# Side-chain changes in a nanobody against a Lacrimispora protein

The target is a phosphoenolpyruvate-utilizing N-terminal domain-containing protein from Lacrimispora sp.

Target sequence: MMRGTSASAGIGIGKAVVVEETELKIKKETIADPEAEKVRFQAAVKQAIEETEVLAKDLATRVGPKEAEILNGHLLLFSDMFLMGEIENIIAGESVNSEYAIENVCNTYADTFASMGDELMQQRATDMRDIKTRMQKILMGVSSVDIAALPEGSVIVAKDLTPSMTA

Starting nanobody, numbered sequentially along the chain: DVQLQESGGGLVQAGGSLRLSCAASGSLSSFDYVGWWRQAPGKEREFVARINRGGDTKLADSVKGRFTISIDSAENTLALQMNRLKPEDTAVYYCFAAGFTVYWGQGTQVTVSS

Predicted complex (target, then binder):
């Protein structure tokens, strides 16, 4: 309750931060230099790892270690040489942009997990979709909320995606 | 670093049978699920079958009753028995092992002639 902002101990006060969900539109594009595109992909993965490490440490401190477990799982996925290698193979083998190669591989992995028929694997499917989106946002230059940079005590409120992002 | 290698693909007439094998460099029992996906030319990969550590199986509706999945623990191999094959079963078949992430083999071609 906002009235609690004047209260002392025992009242949870946080500044609401509105997070704008950005809809990504991934197109398959032919690229001229697959080796350069692989370097671009590898740079995005490195950035995703660095950002996720910061977020995991901050989240563990601010909320708790269980919440950080998801992000630690994402770090393991970003560091998985086989998964990353499959993406690179599509970039090189089909001469396509990283955003498409990521979409293709990560959706395949997510669908595989979802096909197993249990709740743990559904969580892994979700993790795969989350890392897909994180890498794609980095590659496309889409801003993400940096939870580590938020003022202490912030409360995150998600908004609907704006329809104009597809125009 | 698990490496998966498929074998047993080939050309077969409709109504025939094939048995695919997948050999793994590491223990297949260390994964939650092992199984098969396939990809026909111009199509997305399609789930075929999987088996968990407890021996529980799941098959896609399109192959249920015709395909059987099994693990030979002594040989550390995964098998897919494919009976009553149809031209629609023509695809590259990929072995996979799923735990925290998924490992895939390089695939083996199965071609079913009408």
């Amino acid at each position: 309750m906002m009235r609690g902002t004047s209260a002392s101990a025992g009242i949870g006060i946080g500044k609401a931060v509105v997070v704008e969900e950005t809809e990504l539109k991934i197109k398959k594009e032919t690229i001229a230099d697959p080796e350069a595109e692989k370097v671009r992909f590898q740079a995005a993965v490195k950035q995703a790892i660095e950002e996720t490490e910061v977020l995991a440490k901050d989240l563990a401190t601010r909320v708790g270690p269980k919440e950080a477990e998801i992000l630690n799982g994402h770090l393991l996925l970003f560091s998985d040489m086989f998964l990353m290698g499959e993406i690179e193979n599509i970039i090189a083998g089909e001469s396509v942009n990283s955003e498409y190669a990521i979409e293709n591989v990560c959706n395949t992995y997510a669908d595989t997990f979802a096909s197993m028929g249990d709740e743990l694997m559904q969580q892994r499917a979700t993790d795969m979709r989350d890392i897909k989106t994180r890498m794609q946002k980095i590659l496309m230059g889409v801003s993400s909320v940096d939870i580590a940079a938020l003022p202490e005590g912030s409360v995150i409120v998600a908004k609907d995606l704006t329809p104009s992002m597809t125009a | 670093d698990v490496q998966l290698q498929e074998s047993g693909g080939g050309l077969v007439q409709a109504g025939g049978s094939l048995r695919l094998s997948c050999a793994a460099s590491g223990s297949l029992s260390s994964f939650d699920y092992v199984g098969w996906w396939r990809q026909a030319p111009g199509k997305e990969r399609e789930f075929v079958a999987r088996i968990n550590r407890g021996g529980d199986t799941k098959l896609a509706d399109s192959v249920k009753g015709r395909f059987t999945i099994s693990i030979d623990s002594a040989e550390n191999t995964l098998a897919l028995q494919m009976n009553r094959l149809k031209p629609e079963d023509t695809a590259v078949y990929y072995c996979f092992a799923a735990g925290f992430t998924v490992y895939w083999g390089q695939g083996t071609q199965v071609t079913v002639s009408s």

All structures and outcomes here are predictions from a structural model, plausible but untested by experiment.

## Y33V and F100Y

With Y33V in the binder's CDR1 and F100Y in its CDR3, the modelled interface improves. Binder Y33 lies against target M116, D118 and M121 and hydrogen-bonds to D118, whereas the smaller valine keeps only M121. Binder Y100 retains the phenylalanine's contacts with target G73, L76 and L77, and also reaches R124. Among other adjustments, binder R50 gains a hydrogen bond to the backbone of target G117. Neither change can be credited separately, and this candidate becomes the parent sequence.

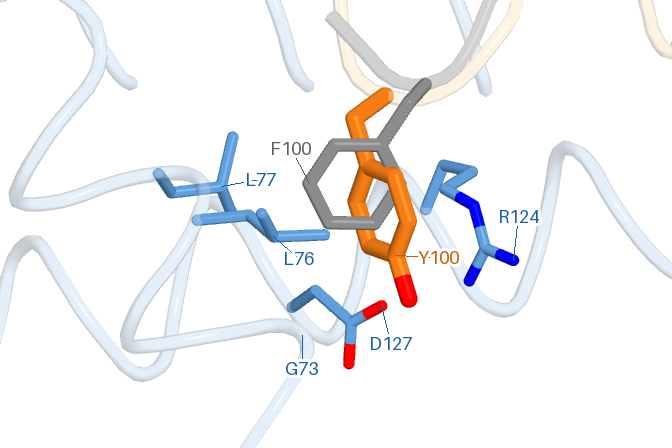
F100Y beside target G73, L76, L77, R124 and D127, with the old side chain gray, the new one orange and target residues blue. Dashes in these pictures mark polar contacts in a single prediction; the description keeps to bonds found in a majority of the models.

## Y100E and T101L

This candidate combines Y100E and T101L in CDR3, and predicted affinity falls sharply. The tyrosine's packing disappears, and the glutamate sits near target E69, where like charges probably repel. Binder L101 meets target L76, whereas the threonine only grazes the surface, and the nanobody shifts position. Either change could contribute, and neither is kept.

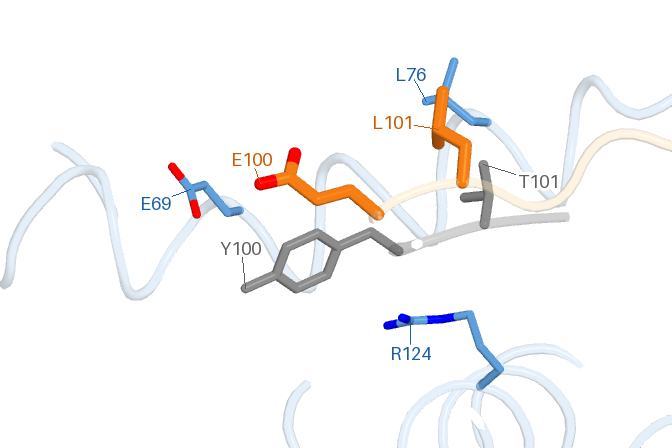
Y100E and T101L near target E69, L76 and R124, with the old binder overlaid on the new pose.

## R50M

R50M, in CDR2, is predicted to impair binding severely. In the parent sequence, arginine hydrogen-bonds to the backbone of target M116 and G117 and forms a salt bridge with D118. Methionine has neither the charge nor the hydrogen-bond donors, which may be why the model cannot place this candidate reliably. R50 stays.

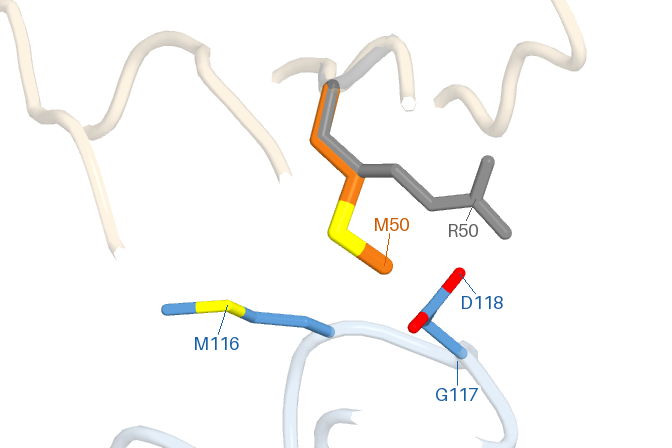
R50M overlaid on the parent's pose, with target M116, G117 and D118.

## Y100A

When Y100A is made alone in CDR3, the modelled interface deteriorates. Alanine gives up the ring's contacts with target G73, L76 and L77 and only brushes R124, while the binder settles into a different pose. This suggests that covering the hydrophobic helical patch helps hold the nanobody in place. The tyrosine is retained.

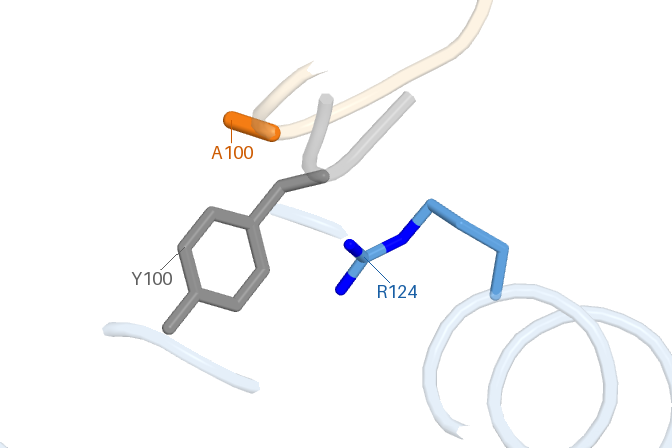
Y100A near target R124, with the old binder superimposed on the new pose.

## N52Y and Y100W

Pairing N52Y in CDR2 with Y100W in CDR3 makes predicted affinity fall steeply. In the parent sequence, N52 hydrogen-bonds to target D118, and Y100 fits against the patch around target L76. Both replacements are bulkier and might crowd their sites, but no dependable pose emerges to show this. Both are discarded.

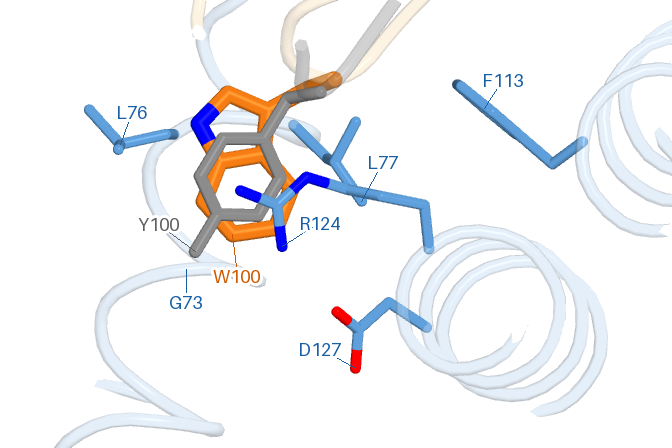
Y100W with target G73, L76, L77, F113, R124 and D127.

## D32N and Y100P

D32N in CDR1 and Y100P in CDR3 are together predicted to impair binding greatly. Asparagine removes a negative charge from a position resting against target L120 and M121. Proline removes the aromatic ring and restricts the CDR3 backbone. The candidate's placement is too uncertain to trace new contacts, and the parent sequence stands.

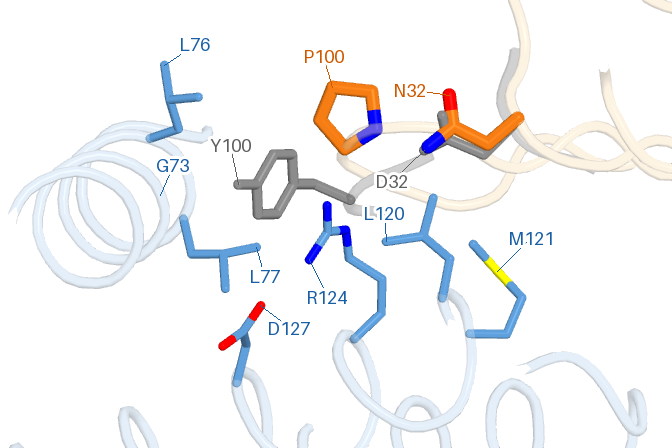
Y100P and D32N overlaid on the parent's pose, with target G73, L76, L77, L120, M121 and R124.

## R50I

With R50I in CDR2, predicted affinity falls a long way. Isoleucine cannot reproduce the arginine's bonds to target M116, G117 and D118, and the model finds no convincing pose. Both a flexible and a branched hydrophobic residue fare poorly here, so polar bonding is probably what matters. The arginine remains.

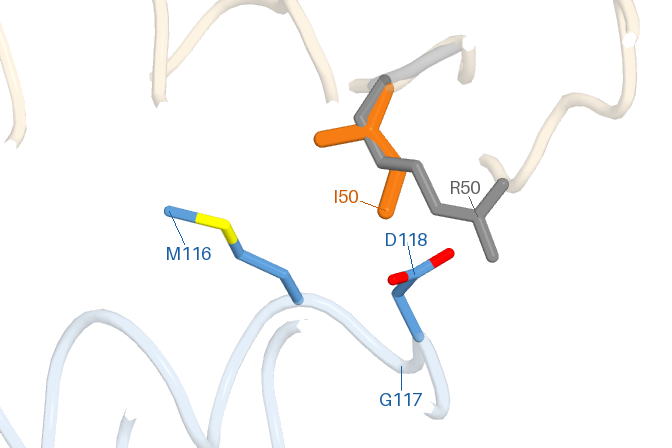
R50I superimposed on the parent's pose beside target M116, G117 and D118.

## K58V and F96L

The changes K58V in CDR2 and F96L in CDR3 make the modelled interface deteriorate. Valine loses the lysine's contact with target G117, while leucine still meets target M116 as phenylalanine does. Two hydrogen bonds also vanish, from binder R50 to target G117 and from binder N52 to target D118. A looser hold on this target loop is a plausible cause, though it cannot be assigned to one change. Neither is carried forward.

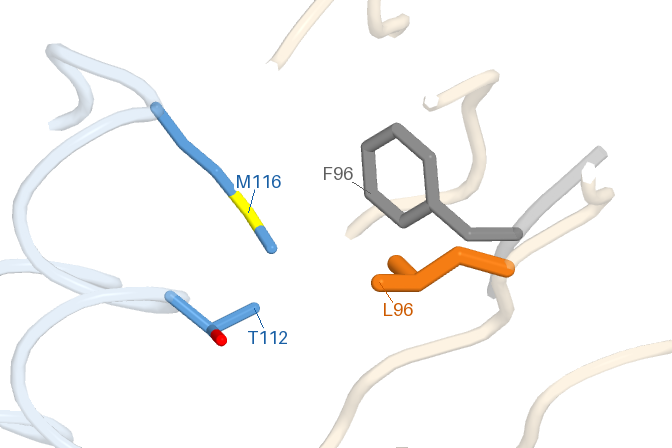
F96L next to target T112 and M116.

## G99K

G99K, in CDR3, is predicted to improve binding. Glycine and lysine alike only skim target F113, M121 and R124, so the contacts do not explain the gain. Replacing a flexible glycine might steady the loop, but that is conjecture. K99 joins the parent sequence.

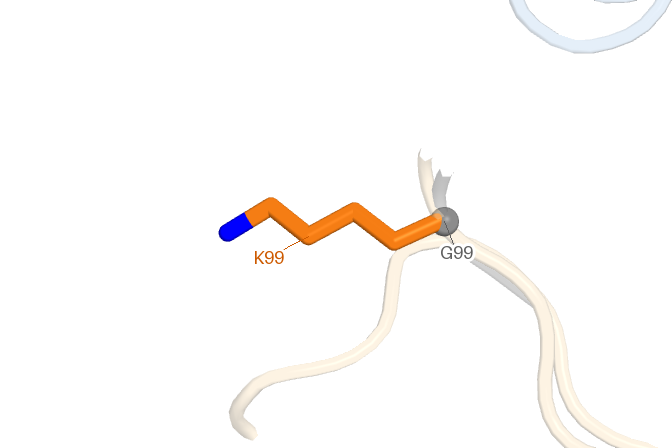
G99K, with no target residue close enough to be drawn.

## D32T

After the change D32T in CDR1, the modelled interface deteriorates markedly. The aspartate now lies against target L120 alone. Threonine touches both L120 and M121, while binder Y100 loses its contact with target G73. Extra local packing is evidently no guarantee of improvement, and the lost charge may matter more. D32 is kept.

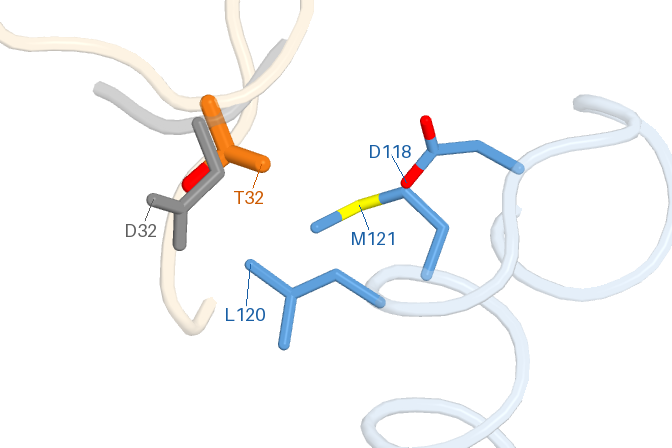
D32T beside target D118, L120 and M121.

## K58R and Y100V

A candidate carrying K58R in CDR2 and Y100V in CDR3 shows a large fall in predicted affinity. Arginine preserves the lysine's charge and its contact with target G117. Valine still meets target L76 and L77 but no longer reaches G73 or R124. Given the Y100A result, the missing ring is the likelier cause, although K58R is not tested alone. The parent sequence is unchanged.

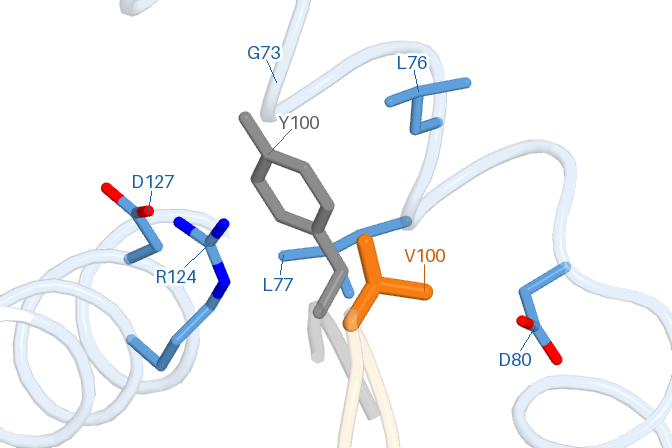
Y100V with target G73, L76, L77, D80, R124 and D127.

## D32A

D32A, in CDR1, is predicted to impair binding strongly. Where aspartate rests against target L120, alanine makes only glancing contact with L120 and M121. Since threonine adds packing and alanine reduces it, the missing carboxylate is the likely common factor. It may be attracted to target R124, its salt-bridge partner in the starting design, although that bridge is not seen in the current parent. The aspartate stays.

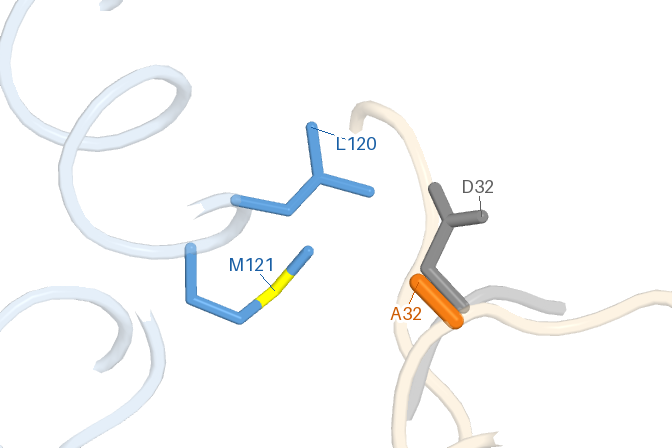
D32A near target L120 and M121.

## K99R

K99R, in CDR3, leaves predicted affinity about level. Arginine, like lysine, is long and positively charged, and it scarcely reaches target F113, M121 and R124. This fits a position with no specific partner, and the parent sequence keeps K99.

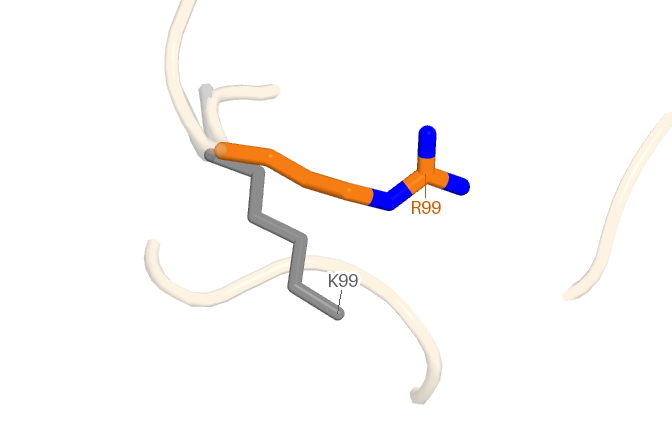
K99R, with no target residue near enough to appear.

## T101I

With T101I in CDR3, predicted affinity rises. In the current parent, threonine lies against target Y109. Isoleucine keeps that contact and adds target F82. It shares threonine's branched shape but is larger and nonpolar, which probably suits these aromatic neighbours. The change enters the parent sequence.

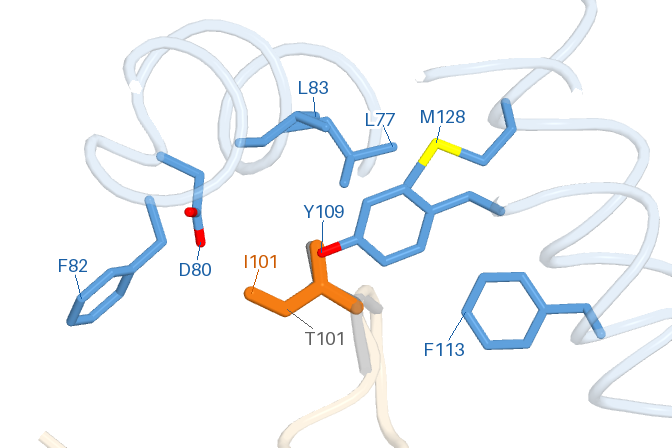
T101I among target L77, D80, F82, L83, Y109, F113 and M128.

## N52Y

Made by itself in CDR2, N52Y causes the modelled interface to deteriorate badly. Tyrosine still hydrogen-bonds to target D118 and adds packing against D118 and M121. However, binder R50 loses its bond to the backbone of target G117, and binder V33 loses a contact it has by now made with target D118. The ring seems to unsettle its neighbours, which could also contribute to the earlier result with Y100W. N52 is retained.

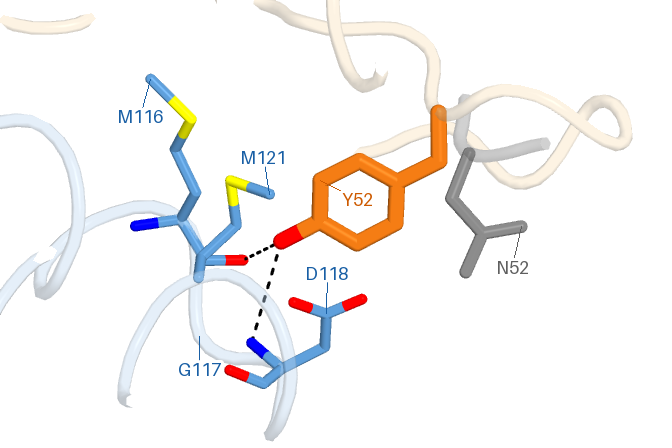
N52Y beside target M116, G117, D118 and M121.

## V102W

V102W, in CDR3, is predicted to impair binding substantially. Tryptophan keeps the valine's contacts with target Y109 and F113 and extends to T108 and T112. Elsewhere, binder D32 and R50 gain salt bridges, but R50 loses its bond to the backbone of target M116, and binder V33 and W37 lose some packing. The bulky ring may disturb the overall fit, though these mixed contacts do not settle the cause. The valine stays.

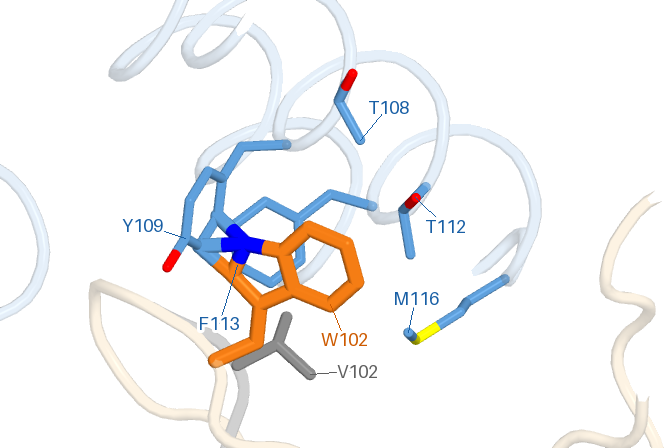
V102W with target T108, Y109, T112, F113 and M116.

## Y33V, G99K, F100Y and T101I together

The best design carries Y33V, G99K, F100Y and T101I. Its predicted affinity is far above that of the starting nanobody, and its interface is modelled with confidence.

Final sequence: DVQLQESGGGLVQAGGSLRLSCAASGSLSSFDVVGWWRQAPGKEREFVARINRGGDTKLADSVKGRFTISIDSAENTLALQMNRLKPEDTAVYYCFAAKYIVYWGQGTQVTVSS

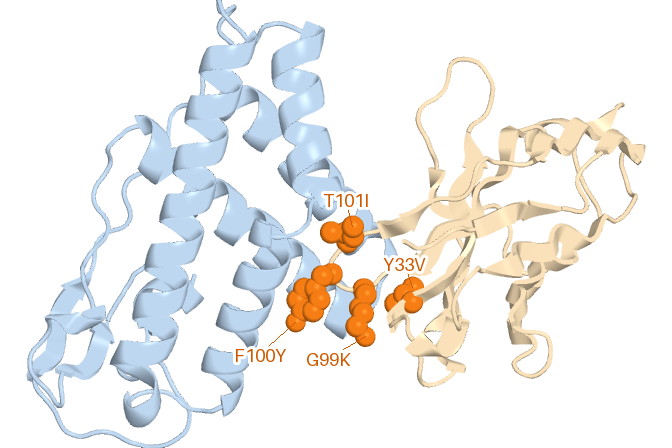
The whole complex, with the target pale blue, the binder pale orange and side chains that differ from the start as orange spheres.

## What this target wants from a binder

Around target M116, G117 and D118, the predictions favor precise polar contacts: arginine at binder position 50 to bond with the backbone, and a compact asparagine at 52 to bond with D118. Binder F47 and F96 add packing against target M116, and binder K58 lies against target G117. Beside target L120 and M121, aspartate is preferred at binder position 32, possibly for its charge. Binder V33 fits nearby, though its own contribution is never isolated.

On the target's helices, the predictions favor aromatic and hydrophobic CDR3 side chains of the appropriate size. Tyrosine at 100 spans target G73, L76, L77 and R124, isoleucine at 101 meets target F82 and Y109, and valine at 102 sits against target Y109 and F113. At 99, lysine is favored over glycine and arginine does about as well, for reasons the contacts do not reveal.

The model disfavors hydrophobic replacements for binder R50, loss of the aspartate at 32, loss of the ring at 100, and large aromatics at 52 or 102, even when they add contacts.